Researcher: A glutamine on one strand of the target, UniProt Q960A1, meets both chains of this antibody Fv.

The target sequence is: LKGDRIELLLPKNIDQFKKFKKDRTVISSGLITRFVSTRNPKEFSQKWISTKYVKEFNEITVNKDSVVVGAALNIQKMADTLTSSLSINIGKEIDSFIQKFSSPQIANFATWTGAIISGAKSSLSVSDLLILFNVLDAKLTLLNNSGELTQVAIEEFAEKKLFATHTIVNAIFSRSLTGFLFCLKLGETSEQDSTNFNFAALVGNQVSRIFVGLGGQPKRLTSLEVHIDAL

The starting Fv is: VH: EVQLVQSGGGLVKPGGSLRLSCAASGFTFSSYAMHWVRQAPGKGLEWVSYIWSSSSYIYYADSVKGRFTISRDNAKNSLYLQMNSLRAEDTAVYYCARGYLDYYYGMDVWGQGTMVTVSS VL: DIQMTQSPSSVSASIGDRVTITCQASQSIRSWLAWYQQKPGKAPKLLIYAASSLQSGVPSRFSGSGSGTYFTLTISSLQAEDFAVYFCQQSYKTPWTFGGGTKVDIK

A model of the two together, with the target as the first chain:
Amino acid sequence: LKGDRIELLLPKNIDQFKKFKKDRTVISSGLITRFVSTRNPKEFSQKWISTKYVKEFNEITVNKDSVVVGAALNIQKMADTLTSSLSINIGKEIDSFIQKFSSPQIANFATWTGAIISGAKSSLSVSDLLILFNVLDAKLTLLNNSGELTQVAIEEFAEKKLFATHTIVNAIFSRSLTGFLFCLKLGETSEQDSTNFNFAALVGNQVSRIFVGLGGQPKRLTSLEVHIDAL
Amino acid sequence: EVQLVQSGGGLVKPGGSLRLSCAASGFTFSSYAMHWVRQAPGKGLEWVSYIWSSSSYIYYADSVKGRFTISRDNAKNSLYLQMNSLRAEDTAVYYCARGYLDYYYGMDVWGQGTMVTVSS
Amino acid sequence: DIQMTQSPSSVSASIGDRVTITCQASQSIRSWLAWYQQKPGKAPKLLIYAASSLQSGVPSRFSGSGSGTYFTLTISSLQAEDFAVYFCQQSYKTPWTFGGGTKVDIK
Repeated sequence: LKGDRIELLLPKNIDQFKKFKKDRTVISSGLITRFVSTRNPKEFSQKWISTKYVKEFNEITVNKDSVVVGAALNIQKMADTLTSSLSINIGKEIDSFIQKFSSPQIANFATWTGAIISGAKSSLSVSDLLILFNVLDAKLTLLNNSGELTQVAIEEFAEKKLFATHTIVNAIFSRSLTGFLFCLKLGETSEQDSTNFNFAALVGNQVSRIFVGLGGQPKRLTSLEVHIDAL
Repeated sequence: EVQLVQSGGGLVKPGGSLRLSCAASGFTFSSYAMHWVRQAPGKGLEWVSYIWSSSSYIYYADSVKGRFTISRDNAKNSLYLQMNSLRAEDTAVYYCARGYLDYYYGMDVWGQGTMVTVSS
Repeated sequence: DIQMTQSPSSVSASIGDRVTITCQASQSIRSWLAWYQQKPGKAPKLLIYAASSLQSGVPSRFSGSGSGTYFTLTISSLQAEDFAVYFCQQSYKTPWTFGGGTKVDIK
């Protein structure tokens, strides 16, 4: 390709990431080489920046109240962290549910942020990871172009389309969650495997959280939550 | 038992330097973010600086940017604030406080405070 | 920067009274708000986090409410030890900012 080249930066920490980001397109893929090689030739002239080696995006922090998972972690690493850090009933269901929508190959290489951003952008498809984040009341730490950090609930991230103006730094889950998590995925014809409908409920916590996925953003079933909590 | 014990304050002339220390005990220091907050005599609270548990992210209030440096030594369970080019308006009681990467949880443990006076 | 405005700046009340302090943010901070108590010569003490969650060891007469831009701290039955200055603080977006404080005096 005459005159074209790929410029991909691999910052090692958040300070380098902030300095070099500018107008570059962020790659959240765990397979940087595969991501780049699947782009059309026109994209080879674009400037890219990866989150893969940013120290802060690969960190895990666990304390008595919360577990924090960095944005560059793959789906399986996130699942393992949540399983070991949350109550056993919740952790077992998380692990089981992730295995239903992500093959071992994908879960060990795809980042959870890539899946969350894809789900948050969609008006039509059903995202299994996004409904899991909603039912667990996940929070995201976001970095804007001015280097400021903010934290938002997962619902606000999608609602306000913050993926357009912010970089995800980490996700935060409360270790105070109790009760029983139930997740369901209903897929497709025998020729294709996609999610047409999903459902997630956390009950037996102080306030139930119940969501349904029918296309686009998960919908919270607040009337059902109130009814269940009244029992 | 969960404690933050501060030291290092005092009187210093404008343009001088001072280093504040904050020693942690009774909790896993390396799992928490840390803050510095100051309070001028008779005034309210002003947030100064924040550092992640790993030291990998640091943020400063605009009023101290370029003059103050926050740092931590997780092996010694200690937090520091290096203050350079001090001005009269930096006169305050300085508090260290334990915080979280999860901003929801506020600053739940505070040091006793250290007075810094910047005066000719 | 997000500005935090507290009112009133002071209140005088008797033991047993219900006291309400308000805090208003210049933009939505959802529920990323904390309340602190500070007694003379002492460090601040966290009372409420996440707008309404009571910190461990804080008496149940303290409660917080609100979301978005308007928040309240309520002391349901004022006690002698509640004489202090109270501060709100947003933790939604850096730089974190405090309200100006509300002094509660025992009448």

Modeller: That is Q151, which hydrogen-bonds with heavy L101 and Y103 and light W32 and Y92. Every structure and outcome here is predicted, not measured. Numbering is sequential along each chain, and residues not marked heavy or light are the target's.

Researcher: Could you help me understand how heavy W52N, L101Q and Y104D together affect recognition?

Modeller: Predicted recognition suffers greatly, so the starting design remains the parent sequence, on which the next step builds. Beforehand, heavy W52 rests against E56 and V169, heavy L101 against T61 and V68, and heavy Y104 against K139. Afterwards, the antibody cannot be placed reliably. Losing so much nonpolar surface may be responsible, but no single change is isolated.

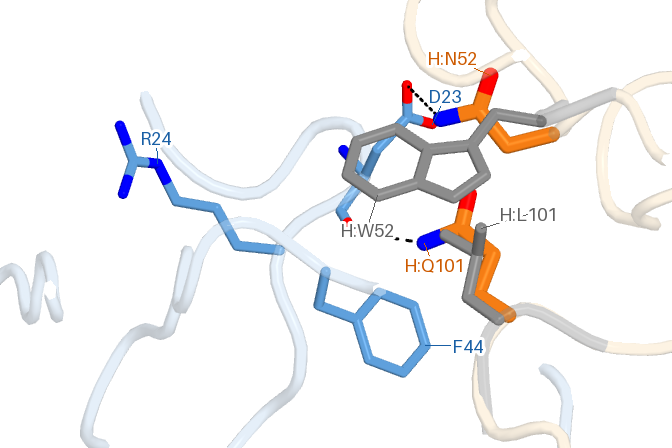
Heavy L101Q and W52N near D23, R24 and F44, with the old binder overlaid on the new pose, old side chains gray, new ones orange and target residues blue. The close-ups each come from a single predicted structure, whose polar contacts are dashed; only those that persist from model to model count as bonds in the text.

Researcher: Assume heavy D102E and light Y92I and T94H are introduced. Is binding predicted to drop?

Modeller: Yes, sharply, and the changes are discarded. In the parent sequence, heavy D102 forms a salt bridge with K139, while light Y92 and T94 pair backbone to backbone with Q151 and L149. The variant has no dependable pose. A longer acid or reshaped side chains along that strand might spoil the fit.

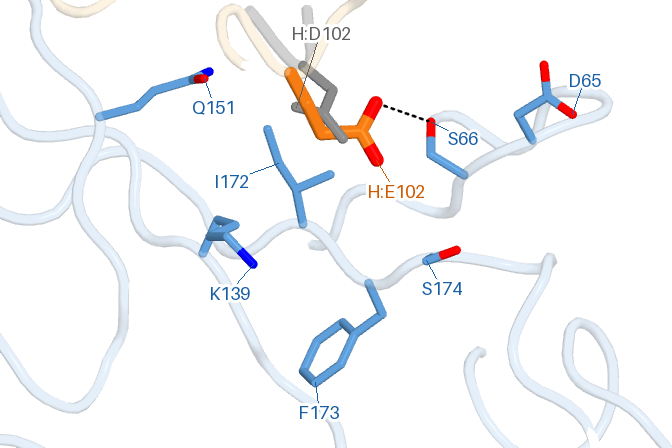
Heavy D102E with K139, Q151 and I172.

Researcher: Estimate whether light Q24R, R30S and W32Y improve, impair or maintain binding.

Modeller: They likely improve it, by the prediction, and enter the parent sequence. Light S30 gives up the arginine's salt bridge to E156. Light Y32 still leans on Q151 but loses the tryptophan's hydrogen bond to it and its contacts with K139 and V152. Light position 24 stays off the interface. These losses do not explain the gain.

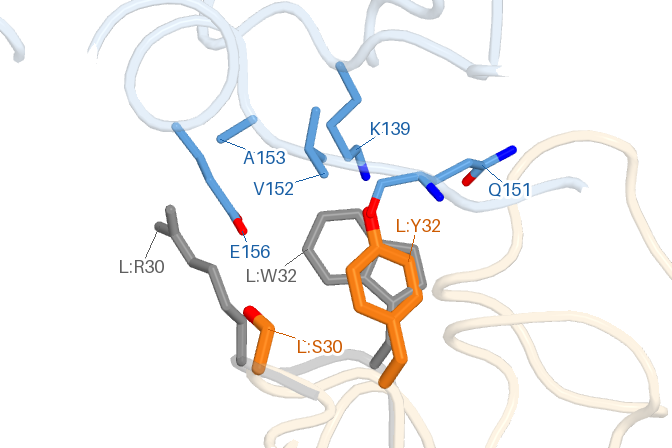
Light W32Y and R30S with K139, Q151, V152 and E156.

Researcher: How's binding affected by heavy H35N with light A34N and K93R?

Modeller: It isn't, really, in the prediction, so the parent sequence stays. Light R93 lies against E148 and T150 as the lysine does, but lacks its salt bridge to E148. The other changed positions make no lasting contact. New hydrogen bonds from heavy S31 to the V62 backbone and heavy S53 to T61 may compensate.

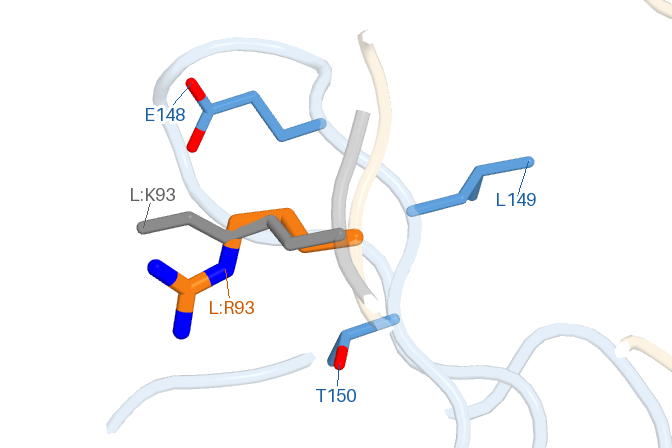
Light K93R with E148, L149 and T150.

Researcher: I wonder what heavy Y57F, Y103Q and Y104D do to recognition.

Modeller: Predicted recognition looks essentially the same, and none is kept. Without the hydroxyl, heavy F57 loses a hydrogen bond to the G147 backbone and sits among nonpolar I14, L143, L149 and V169. Heavy Q103 keeps the backbone bond to Q151 but loses the ring's packing. Heavy D104 turns a glancing contact with K139 into a salt bridge. Gains and losses plausibly cancel.

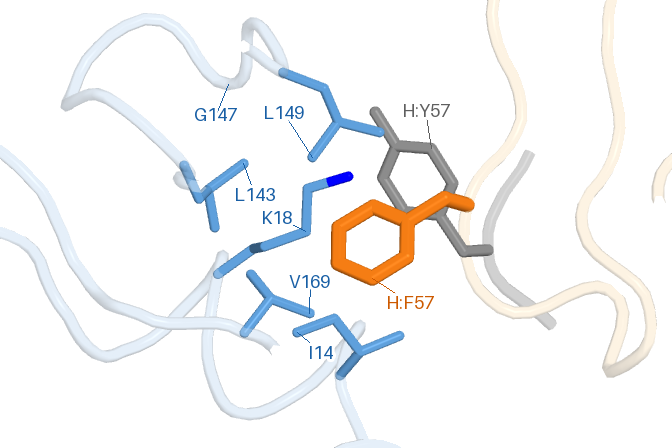
Heavy Y57F with I14, L143, G147, L149 and V169.

Researcher: Suppose the next step brings heavy S54Q and Y103L with light K93R. Does predicted binding drop?

Modeller: Yes, it is predicted to drop, so the parent sequence stands. Heavy Q54 touches T61 instead of hydrogen-bonding to E59, heavy L103 holds Q151 but releases L149 and T150, and light R93 again lacks the salt bridge. The pose shifts, and heavy W52 leaves E56 and V169. That shift may matter, though no one change can be blamed.

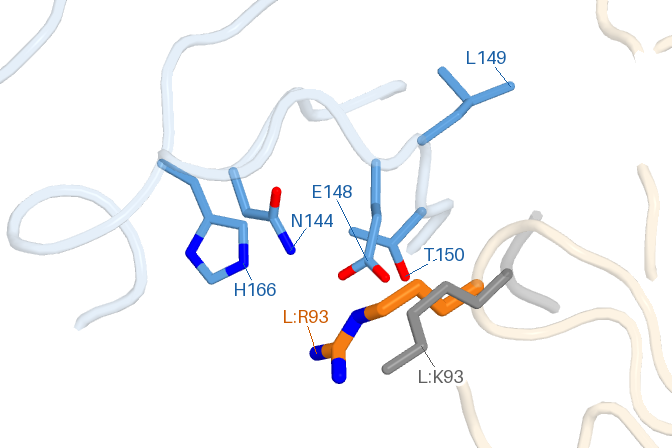
Light K93R with N144, E148, T150 and H166.

Researcher: What is your estimate for heavy H35N and I58K with light R24Q?

Modeller: Modelled binding improves, and all three carry forward, restoring the original light Q24. None of these positions contacts the target steadily, before or after, and light Y92 loses its hydrogen bond to E156. An indirect effect on loop shape is possible, but the contacts offer no explanation.

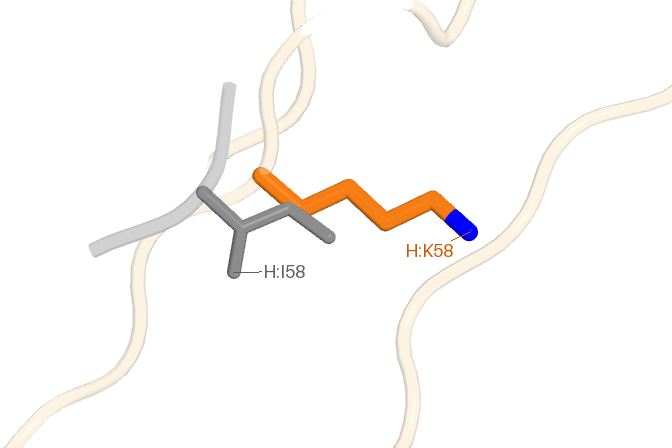
Heavy I58K, with no target residue close enough to draw.

Researcher: How's binding affected by heavy G99S and L101F with light Y32W?

Modeller: Very negatively, the prediction says, and all are dropped. In the parent sequence, heavy L101 fits against T61 and V68 while its backbone bonds to Q151, light Y32 touches Q151, and heavy G99 has no stable contact. The variant's placement is too uncertain to read. Phenylalanine may be too bulky there, but this step alone cannot show that.

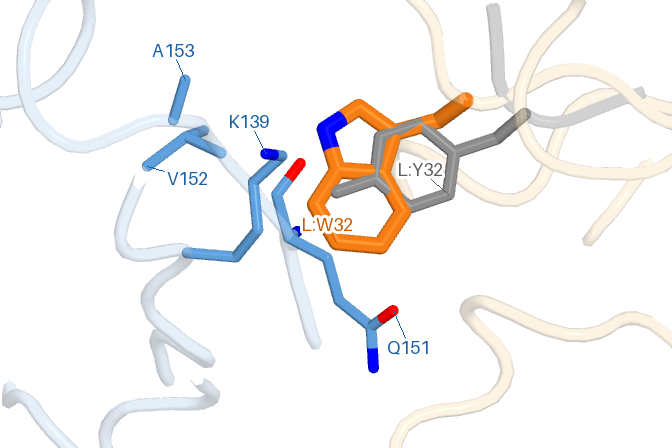
Light Y32W with K139, Q151, V152 and A153.

Researcher: Help me understand recognition with heavy S55G and G99S plus light Y32W.

Modeller: It is predicted to be much the same, leaving the parent sequence in place. Light W32 regains K139, V152 and its hydrogen bond to Q151, while heavy S54 and S56 lose their bonds to E59. Neither changed heavy position engages the target. Since heavy G99S and light Y32W are tolerated here, heavy L101F becomes the main suspect in the previous step.

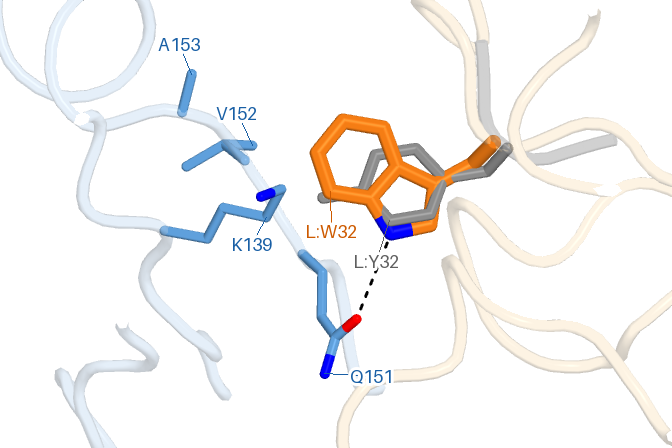
Light Y32W beside K139, Q151, V152 and A153.

Researcher: Assume heavy G99S comes alone. Is binding predicted to drop?

Modeller: No, it is predicted to stay level, and the change is not adopted. Neither glycine nor serine holds the target there. Light Y92 recovers its bond to E156, while heavy Y103 loses packing with L149 and light K93 with E148. There seems to be room for a small side chain, without benefit.

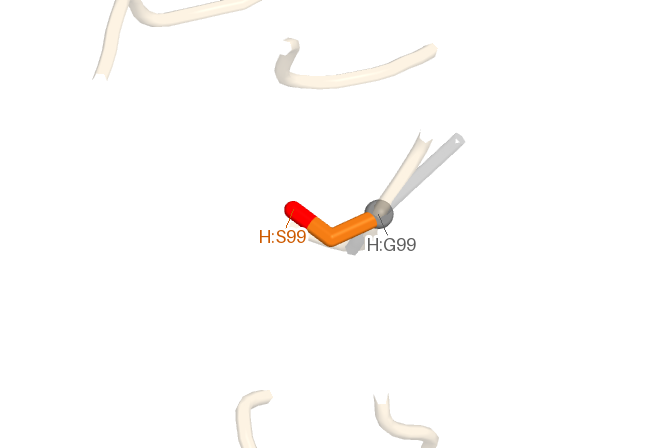
Heavy G99S, with no target residue within drawing range.

Researcher: Estimate whether heavy S56Y improves, impairs or maintains binding.

Modeller: It is expected to impair binding, so serine stays. Heavy S56 nestles against K55 and E56 and hydrogen-bonds to E59. Tyrosine replaces all that with a backbone bond to E56, and farther away light Y92 loses its backbone pairing with Q151. The large ring probably fits poorly beside this helix and disturbs the wider interface.

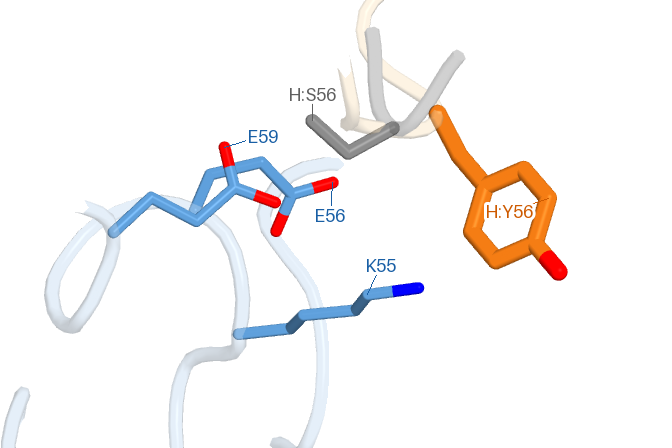
Heavy S56Y with K55, E56 and E59.

Researcher: How's binding affected by heavy S55G alone?

Modeller: Positively, though the predicted gain is slight, and it joins the parent sequence. Neither residue makes a persistent target contact. Glycine allows backbone angles that serine disfavors, which might ease the turn between heavy S54 and S56. So small an effect could be masked in the earlier combination.

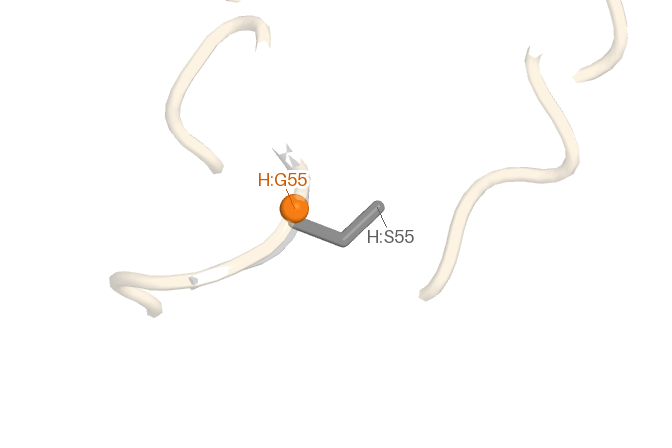
Heavy S55G, with no target residue near enough to show.

Researcher: I wonder how heavy S54Y and Y59S with light Y92H affect recognition.

Modeller: Modelled recognition is essentially unchanged, so these are set aside. Heavy Y54 trades the hydrogen bond to E59 for packing against it and a bond to the I60 backbone. Heavy S59 loses only a faint touch on G147. Light H92 preserves the backbone pairing with Q151 and adds bonds to T150 and the Q151 backbone. Extra hydrogen bonds need not help, perhaps because they replace bonds to water.

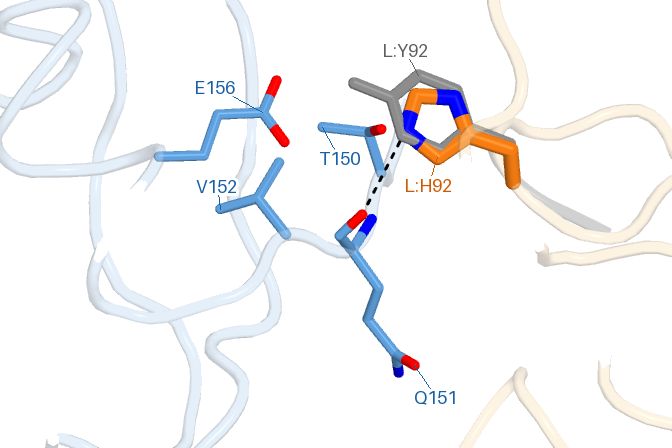
Light Y92H with T150, Q151, V152 and E156.

Researcher: Assume heavy Y105H is introduced. Does predicted binding fall?

Modeller: No, it is predicted to hold level, and the parent sequence is retained. Either ring lies against D65, which may explain the tolerance. Elsewhere, heavy Y104 gains contact with K139, while heavy D102 loses its salt bridge, heavy S56 its contact with K55 and heavy L101 its contact with T61.

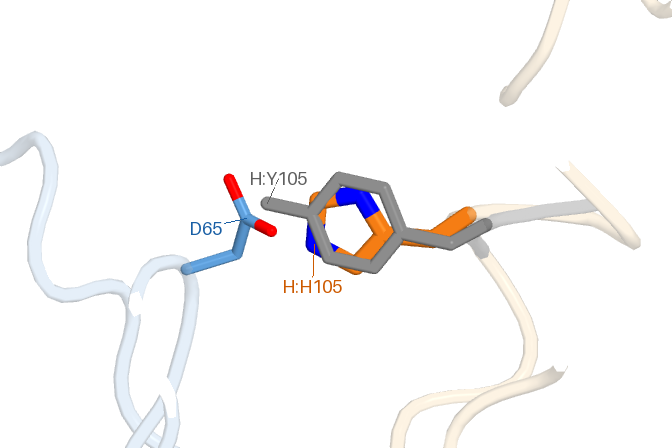
Heavy Y105H with D65.

Researcher: Which design comes out best overall?

Modeller: The one carrying heavy H35N, S55G and I58K with light R30S and W32Y. Its predicted binding is far better than the start's, and its interface is confidently modelled.

Its sequence is: VH: EVQLVQSGGGLVKPGGSLRLSCAASGFTFSSYAMNWVRQAPGKGLEWVSYIWSSGSYKYYADSVKGRFTISRDNAKNSLYLQMNSLRAEDTAVYYCARGYLDYYYGMDVWGQGTMVTVSS VL: DIQMTQSPSSVSASIGDRVTITCQASQSISSYLAWYQQKPGKAPKLLIYAASSLQSGVPSRFSGSGSGTYFTLTISSLQAEDFAVYFCQQSYKTPWTFGGGTKVDIK

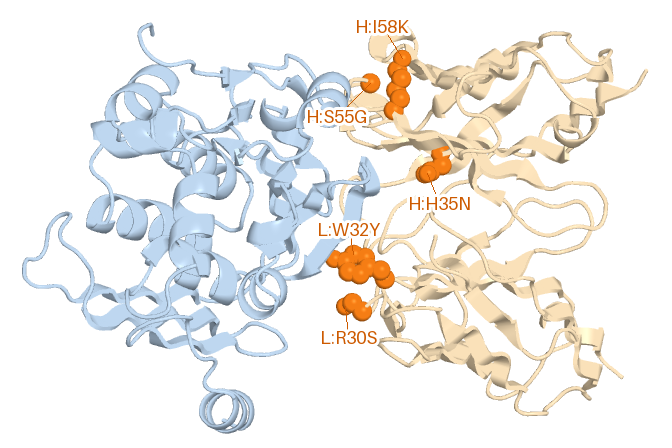
The whole final complex, with the target pale blue, the binder pale orange and side chains that differ from the start as orange spheres.

Researcher: What does this target want from a binder?

Modeller: The predictions favor backbone hydrogen bonds to the strand from L149 to Q151, supplied by light Y92 and T94 and heavy L101 and Y103. Around these, they favor leucine at heavy 101 against T61 and V68, aromatic rings at heavy 52 and 57 over V169, I14 and L149, and a small polar serine at heavy 56 reaching E59. Heavy D102 and light K93 complement K139 and E148, although each salt bridge disappears in some variant without a net penalty. Histidine is tolerated at light 92 and heavy 105.

Glycine at heavy 55 is slightly favored, while the other retained changes earn credit only in groups, and most make no direct contact. The predictions argue against tyrosine at heavy 56 and, less certainly because changes come together, against replacing heavy L101 with glutamine or phenylalanine, or altering heavy D102 and light Y92 and T94 at once.